# A nanobody interface on PTS sugar transporter subunit IIB

A surface that sets carboxylates among nonpolar side chains poses a chemical problem: a binder must cover the nonpolar groups without stranding charges away from water. The largely helical site considered here, on PTS sugar transporter subunit IIB from Bacillota, is such a surface. All structures and binding effects below are computed and await experimental testing.

Target sequence: MKPTILVCCASSVATSTIVAGKVREILDDQGFDVEVIQSSFAEMNSKIEMRHPCLIMVTGAVSTPEDIPALVATPFLTGIGKEAIIEKMCEIVGQAVAGK

Starting nanobody: QVQLVETGGGLVQPGGSLKLSCAASGSGFYFSRMGWYRQAPGKQRELVATMAKYGYTESEDSVKGRFTISRDNAKNTVYLQMNSLKPEDTAVYYCNARVYRDSFYDYWGQGTQVTVSS

Structure prediction before any mutation:
Amino acid sequence: MKPTILVCCASSVATSTIVAGKVREILDDQGFDVEVIQSSFAEMNSKIEMRHPCLIMVTGAVSTPEDIPALVATPFLTGIGKEAIIEKMCEIVGQAVAGK
Amino acid sequence: QVQLVETGGGLVQPGGSLKLSCAASGSGFYFSRMGWYRQAPGKQRELVATMAKYGYTESEDSVKGRFTISRDNAKNTVYLQMNSLKPEDTAVYYCNARVYRDSFYDYWGQGTQVTVSS
């Protein structure tokens, strides 16, 4: 089963779609075979339980399980610190793909 | 803007070796893929090898086993070790960087001539 990245944004559905699109595009360019799914804050815990993501990308203040890596996705919206978040995302996902 | 500086081309006998180097500069860019393309006279530019930042590589079948791509991510530098060179490898070799900032952009070097003598 291919690794799953969960994108959870506090902002509008349009904002969540933009972040998920950028995440998917970057991971595809690295050659990672992964699935990117979106969630509202209200649905987040249910989707974590169902999908077991290897990485959670969040915008806003929300509690996530300690056993799953979580990154703040705000830089995809602001542009500030985007390089570092992309690098960390690709590192985590790369390890998950290799470890399966 | 991104600037790519290529080195290492030249004239070599069949069976010889060359190592190409391409250093990229530019702040605010994520260097997603770096690699090499080549263009022989009268032919279209073709892929030689590319490498993602985290180890994924793609290369042309005709160079597999002879050419090795590598990266130094700290220096944003890509290398192409070319062994067992053949006359049909004669071409201008172009460095390519596929970078991300607000979208994906492709940048190209000026090219370096590789000539394998007949």
């Amino acid at each position: 089963m291919k690794p799953t990245i969960l994108v959870c944004c506090a902002s509008s559905v349009a904002t969540s779609t933009i972040v998920a699109g950028k995440v998917r595009e970057i991971l595809d360019d690295q050659g990672f075979d992964v699935e990117v799914i979106q969630s509202s804050f209200a649905e987040m815990n249910s989707k974590i339980e169902m999908r077991h993501p290897c990485l959670i990308m969040v915008t806003g203040a929300v509690s996530t399980p300690e056993d799953i890596p979580a990154l703040v996705a705000t830089p995809f919206l602001t542009g500030i610190g985007k390089e570092a978040i992309i690098e960390k995302m690709c590192e985590i996902v790369g390890q998950a793909v290799a470890g399966k | 803007q991104v600037q790519l500086v290529e080195t290492g081309g030249g004239l070599v006998q069949p069976g010889g070796s060359l190592k190409l180097s391409c250093a990229a500069s530019g702040s605010g860019f994520y260097f997603s893929r770096m690699g090499w393309y080549r263009q022989a006279p009268g032919k279209q530019r073709e892929l030689v090898a590319t490498m993602a930042k985290y180890g994924y590589t793609e290369s042309e079948d005709s160079v597999k086993g002879r050419f090795t791509i590598s990266r130094d991510n700290a220096k944003n530098t890509v290398y192409l070790q070319m062994n067992s060179l053949k006359p049909e490898d004669t071409a201008v070799y172009y460095c390519n960087a596929r970078v991300y900032r607000d979208s994906f952009y492709d940048y190209w070097g000026q090219g370096t001539q590789v000539t394998v003598s007949s």

Numbering runs sequentially along each chain, without an antibody scheme. Each step makes replacements in the binder's loops, CDR1 to CDR3, and is compared with the parent, the best design so far.

## Contacts across the three loops

The binder is first changed by Y100→E and D102→Y in CDR3, and predicted binding is impaired. In the parent, Y100 rests on target I26 and I86, while D102 only grazes target K22 and K82. The variant cannot be placed reliably. A carboxylate seems ill suited to two isoleucines, though the replacements are not separated.

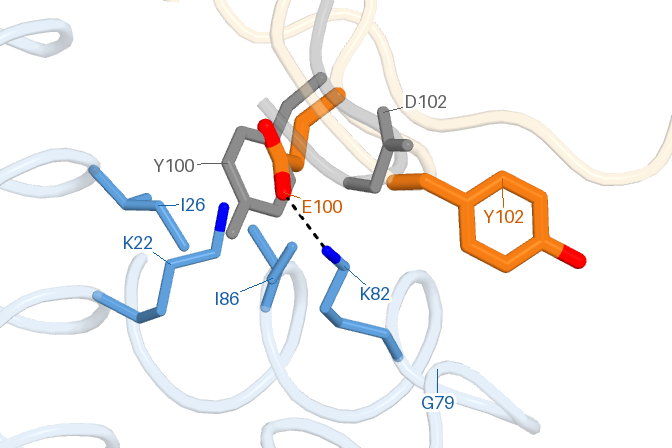
Y100→E and D102→Y near target K22, I26, K82 and I86, with old side chains gray, new ones orange and target residues blue. These views use one predicted model apiece and draw its polar contacts as dashes; only those that persist from model to model count as bonds in the text.

Next come S32→K in CDR1 and Y54→N in CDR2; computed affinity worsens. S32 hydrogen-bonds to target D29 and Q30, and Y54 covers target C90 and E91. No dependable pose emerges, and either a crowded lysine or the missing ring could be responsible.

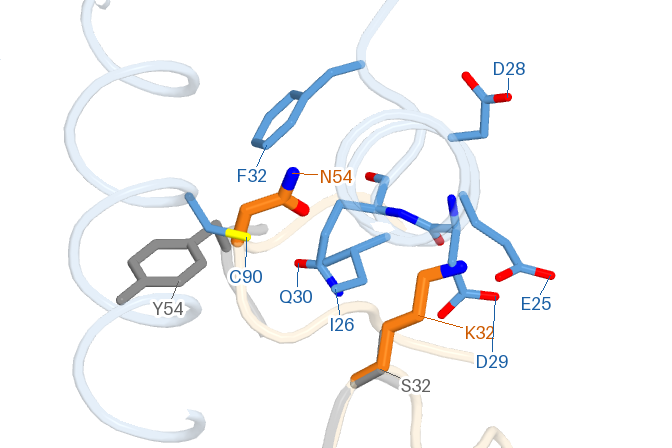
Y54→N and S32→K, laid onto the parent's pose, near target D29, Q30, F32 and C90.

With G28→E in CDR1, the binder is expected to be on par with its parent. Both residues merely brush target E83, so the added charge probably stays in solvent. Binder Y30 loses contact with target E87, and binder S32 a hydrogen bond to target Q30, at no evident cost.

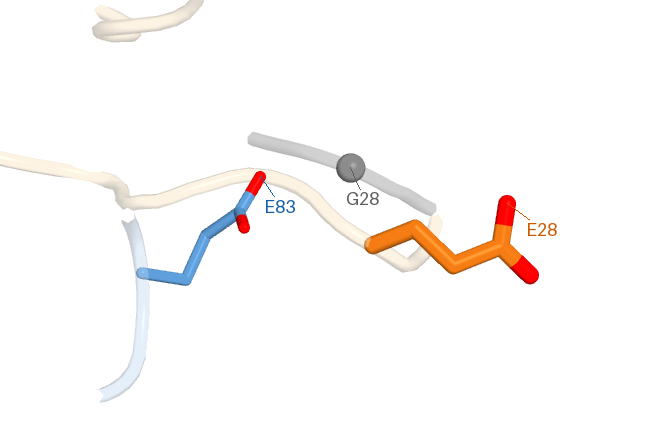
G28→E beside target E83.

The variant with S32→H and, in CDR3, F104→L shows reduced predicted binding. The parent's F104 lies across target E25, I26 and D29. This step shrinks that side chain and enlarges the hydrogen-bonding serine, but the pose is too uncertain to apportion blame.

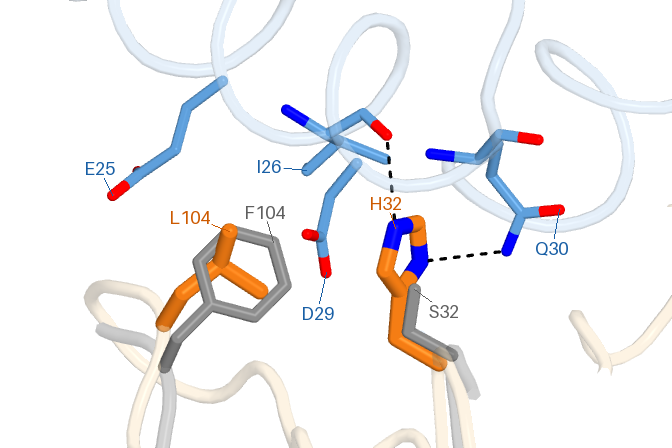
S32→H and F104→L near target E25, I26, D29 and Q30.

Introducing S32→A and R98→G impairs modeled binding. The serine hydroxyl disappears together with the salt bridge from R98, in CDR3, to target D29. No trustworthy pose results, plausibly because that carboxylate loses two partners at once. The starting design remains the parent.

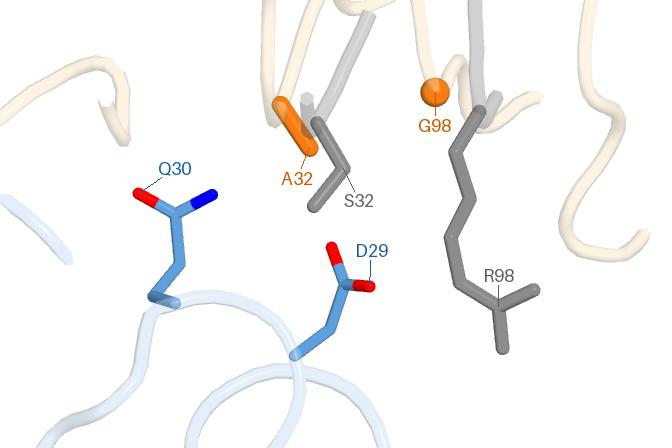
S32→A and R98→G near target D29 and Q30.

## CDR1 and the helical face

For Y30→W in CDR1, computed affinity improves greatly. Tyrosine packs against target I86, E87 and C90. Tryptophan keeps these contacts, extends to target I26, Q30 and E83, and hydrogen-bonds to E87, while binder D102 gains a backbone hydrogen bond with target K22. The indole appears to suit the mixed surface, bridging two helical segments with a broad face and offering an NH donor. This variant becomes the parent.

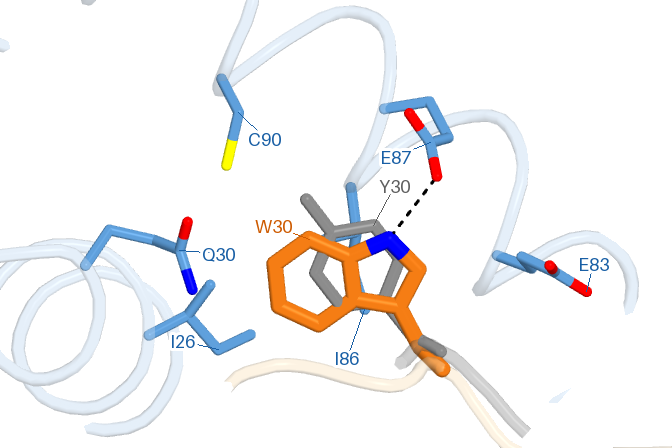
Y30→W among target I26, Q30, E83, I86, E87 and C90.

With the neighboring replacement F29→Y, binding is likely level with the parent's. Either ring scarcely reaches target E83, so the hydroxyl apparently has little to engage. It is not retained.

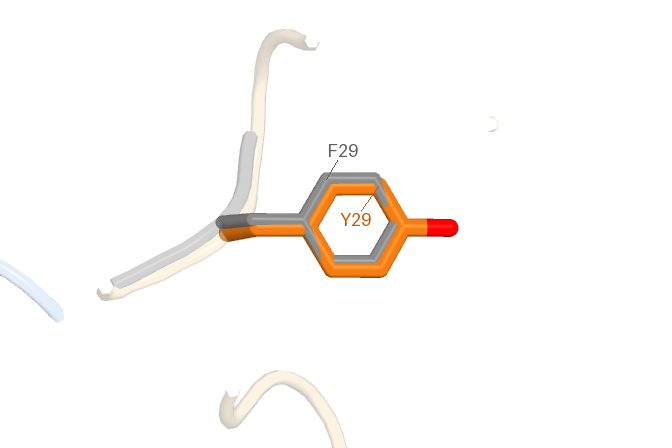
F29→Y, with no target residue close enough to be drawn.

## Around target E25, D29 and Q30

The F104→L variant shows unchanged predicted binding. Leucine gives up target I26, keeps E25 and D29, and adds a backbone hydrogen bond with E25. Binder S103 also bonds to E25 and binder R98 packs against D29, but binder R101 loses its backbone bond with target K82. Gains and losses seem to cancel, and the parent stands.

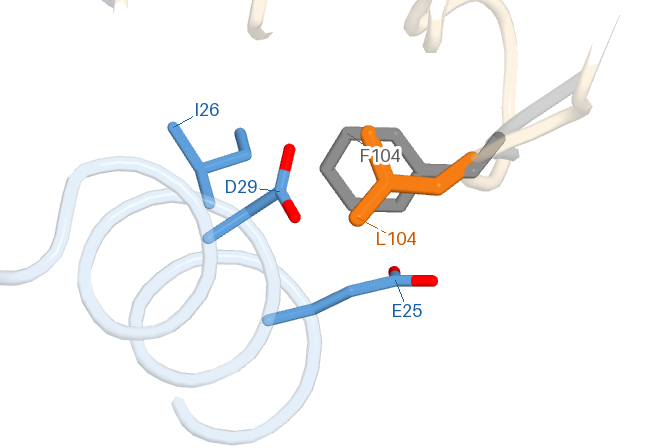
F104→L against target E25, I26 and D29.

Changing the binder by R33→D in CDR1 impairs predicted binding. Arginine lies against target D29 and hydrogen-bonds to its backbone. Aspartate finds a hydrogen bond to target Q30 but brings like charge close to D29, and binder S32, A52 and Y56 lose contacts with target Q30 or G31. Repulsion probably compounds the loss of arginine's own interactions.

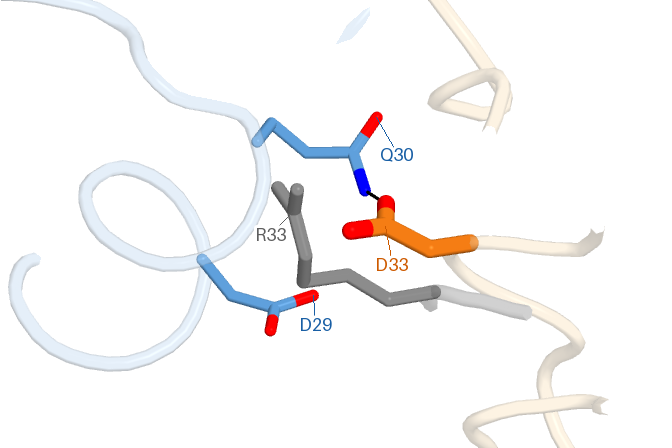
R33→D beside target D29 and Q30.

For S32→Y with Y100→Q, computed affinity worsens sharply. A bulky ring replaces the serine that bonds to target D29 and Q30, and a polar amide replaces the ring lying on target I26, K82 and I86. Either could account for the lack of a reliable pose.

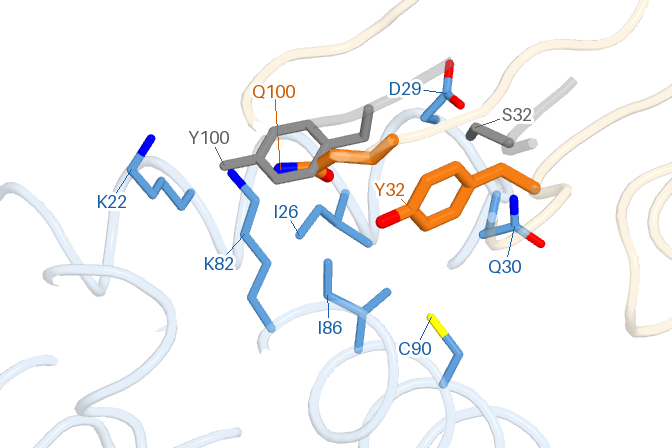
S32→Y and Y100→Q near target I26, D29, Q30, K82 and I86.

Pairing S32→Y with F104→D gives a binder that is likely far looser than its parent. Its placement is unresolved, but aspartate would put negative charge where phenylalanine meets target E25 and D29. Every variant altering S32 fares worse, which suggests a need for a small hydroxyl, although each carries another replacement.

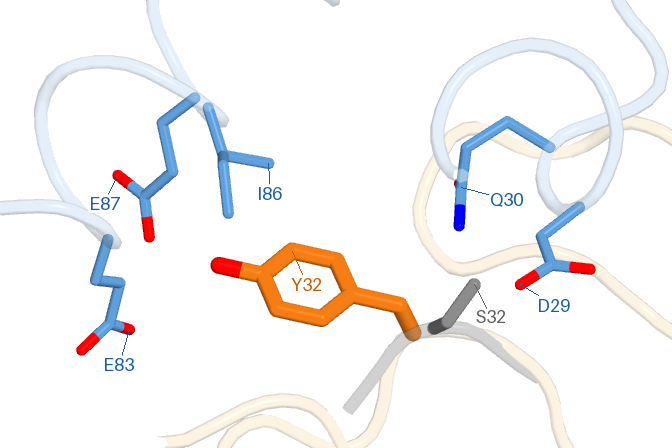
S32→Y near target D29, Q30, E83, I86 and E87.

The R33→Y variant shows greatly reduced predicted binding. Arginine's contacts with target D29 are given up, and no convincing pose is found. Since tyrosine is neutral, repulsion cannot explain both results at this position; arginine's reach, donors and positive charge probably matter in themselves.

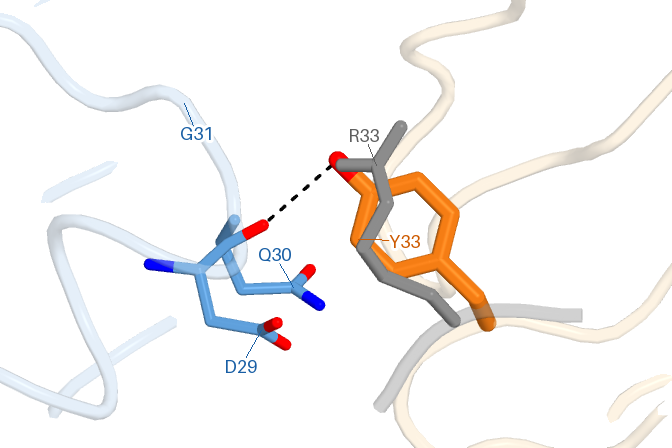
R33→Y near target D29, Q30 and G31.

## The CDR2 and CDR3 flanks

Replacing Y54→L impairs modeled binding. In this parent, tyrosine packs on target F32 and C90, hydrogen-bonds to target E87 and makes a backbone bond with target Q30. Leucine keeps only C90, and binder W30, R33 and A52 also lose packing, though K53 gains some. Hydrophobicity alone seems insufficient without the span of a ring.

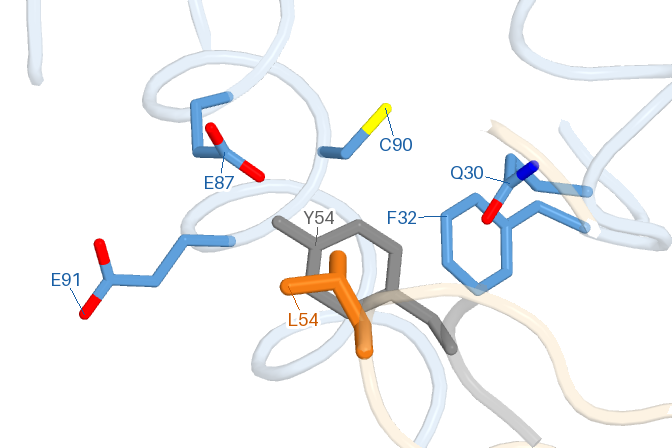
Y54→L near target Q30, F32, E87, C90 and E91.

For F104→V, computed affinity worsens. Valine hardly reaches target E25 and leaves I26 and D29. Binder Y100 trades target K82 and I86 for E25 and D29, and binder S32 loses its bond to D29. Given that leucine is tolerated, valine is probably too short to hold the loop's arrangement.

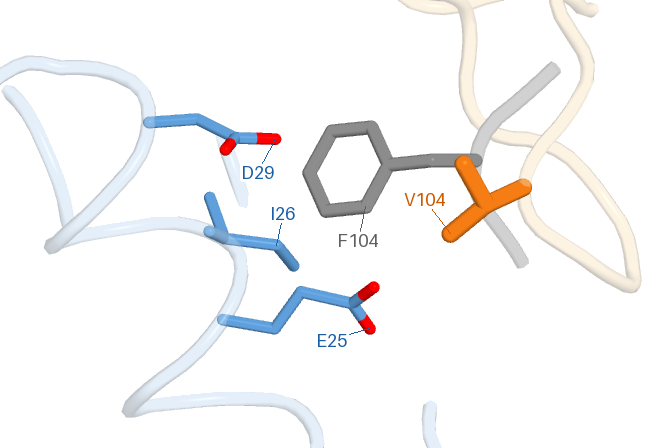
F104→V near target E25, I26 and D29.

With K53→A in CDR2 and Y100→G, binding is likely much looser than the parent's. Alanine cannot make lysine's salt bridge to target E87, and glycine has no side chain to cover target I26, K82 and I86. The pose is indeterminate and the two losses cannot be separated.

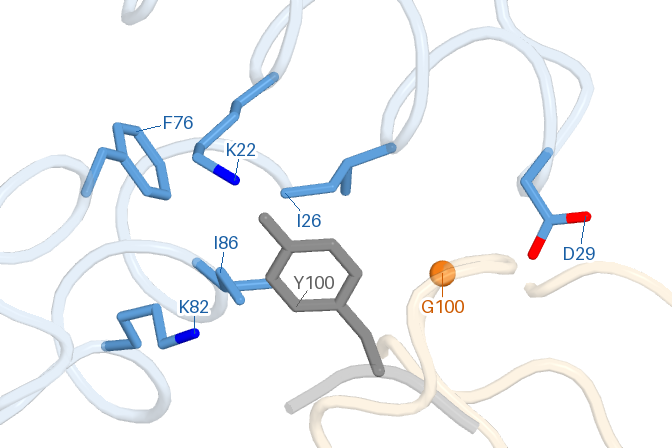
Y100→G near target I26, K82 and I86.

The variant combining Y56→H in CDR2 with F104→L shows improved predicted binding. Histidine keeps tyrosine's contact with target G31 but not Q30. Leucine again packs on target E25 and D29, with its backbone and binder S103 bonding to E25, while binder W30, R33 and R101 each lose a contact. Because F104→L alone is neutral in the same parent, the gain seems to need H56, though the contacts do not show why. Both replacements pass into the new parent.

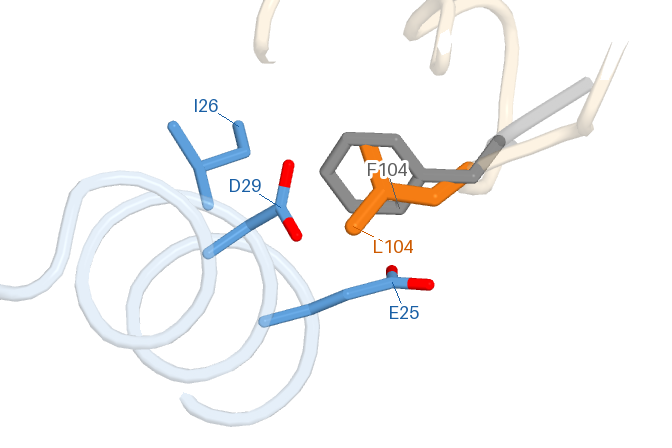
F104→L beside target E25, I26 and D29.

## The aromatic positions near target C90

The binder is changed by F29→Y and Y54→F, and predicted binding is enhanced. Position 29 loses a backbone bond with target E83 and now only skims it. F54 keeps the backbone bond with target Q30 and widens its packing from C90 to include F32, E87 and E91, while binder W30 forms a hydrogen bond to E87. Removing the hydroxyl may let the ring settle more fully. The earlier neutrality of F29→Y points toward F54, but comes from a different parent. Both are carried forward.

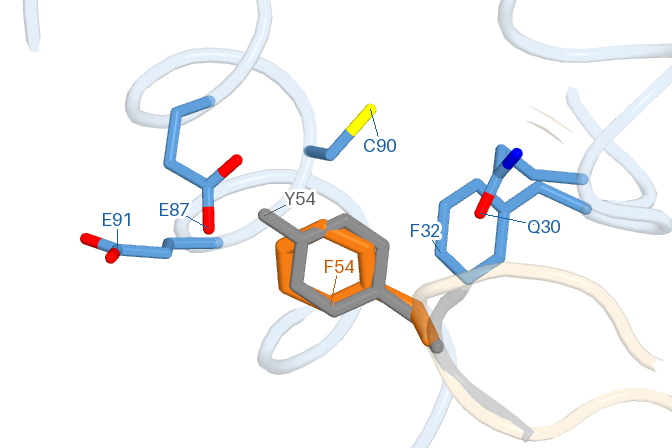
Y54→F among target Q30, F32, E87, C90 and E91.

For W30→F with F54→Y, computed affinity worsens. Compared with tryptophan, F30 touches target E87 without hydrogen-bonding to it and loses I26, E83 and C90. Y54 no longer packs on E87. Binder S103 also loses its bond to target E25, while R101 regains one with target K82. The smaller ring at position 30 is a plausible cause, but the restored hydroxyl may contribute. The parent is kept.

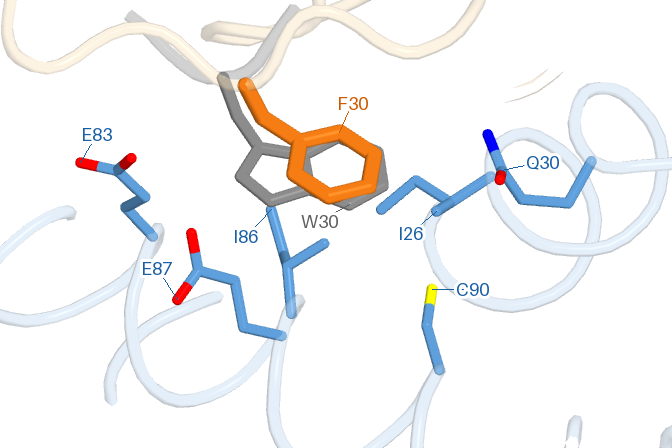
W30→F near target I26, Q30, E83, I86, E87 and C90.

## The assembled interface

The best design carries F29→Y, Y30→W, Y54→F, Y56→H and F104→L. Its interface is modeled with confidence, and it is predicted to bind far better than the starting nanobody.

Final sequence: QVQLVETGGGLVQPGGSLKLSCAASGSGYWFSRMGWYRQAPGKQRELVATMAKFGHTESEDSVKGRFTISRDNAKNTVYLQMNSLKPEDTAVYYCNARVYRDSLYDYWGQGTQVTVSS

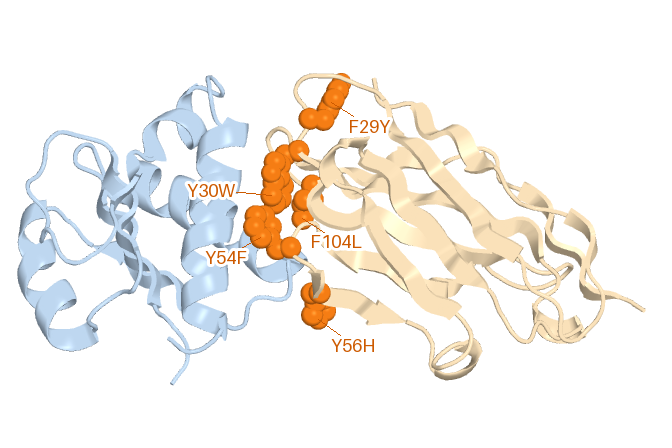
The final complex, with the target pale blue, the binder pale orange and side chains that differ from the start as orange spheres.

The predictions favor aromatic cover for the target's nonpolar surface. The clearest preference is tryptophan at binder position 30, spanning target I26, I86 and C90 and donating a hydrogen bond to E87. Position 54 suits a ring, probably phenylalanine, over target F32 and C90. Y100 appears worth keeping on target I26 and I86, although it is never replaced alone. Position 104 needs the reach of leucine or phenylalanine, and histidine is favored at 56 alongside L104.

For the polar groups, the models favor donors and positive charge: binder S32 and R33 at target D29 and Q30, and salt bridges from binder R98 to D29 and K53 to E87. Of these, only R33 is examined in isolation. Positions 28 and 29 appear peripheral. The predictions argue against negative charge beside target D29, tyrosine at binder position 33, leucine at 54, valine at 104 and, less certainly, any departure from serine at 32.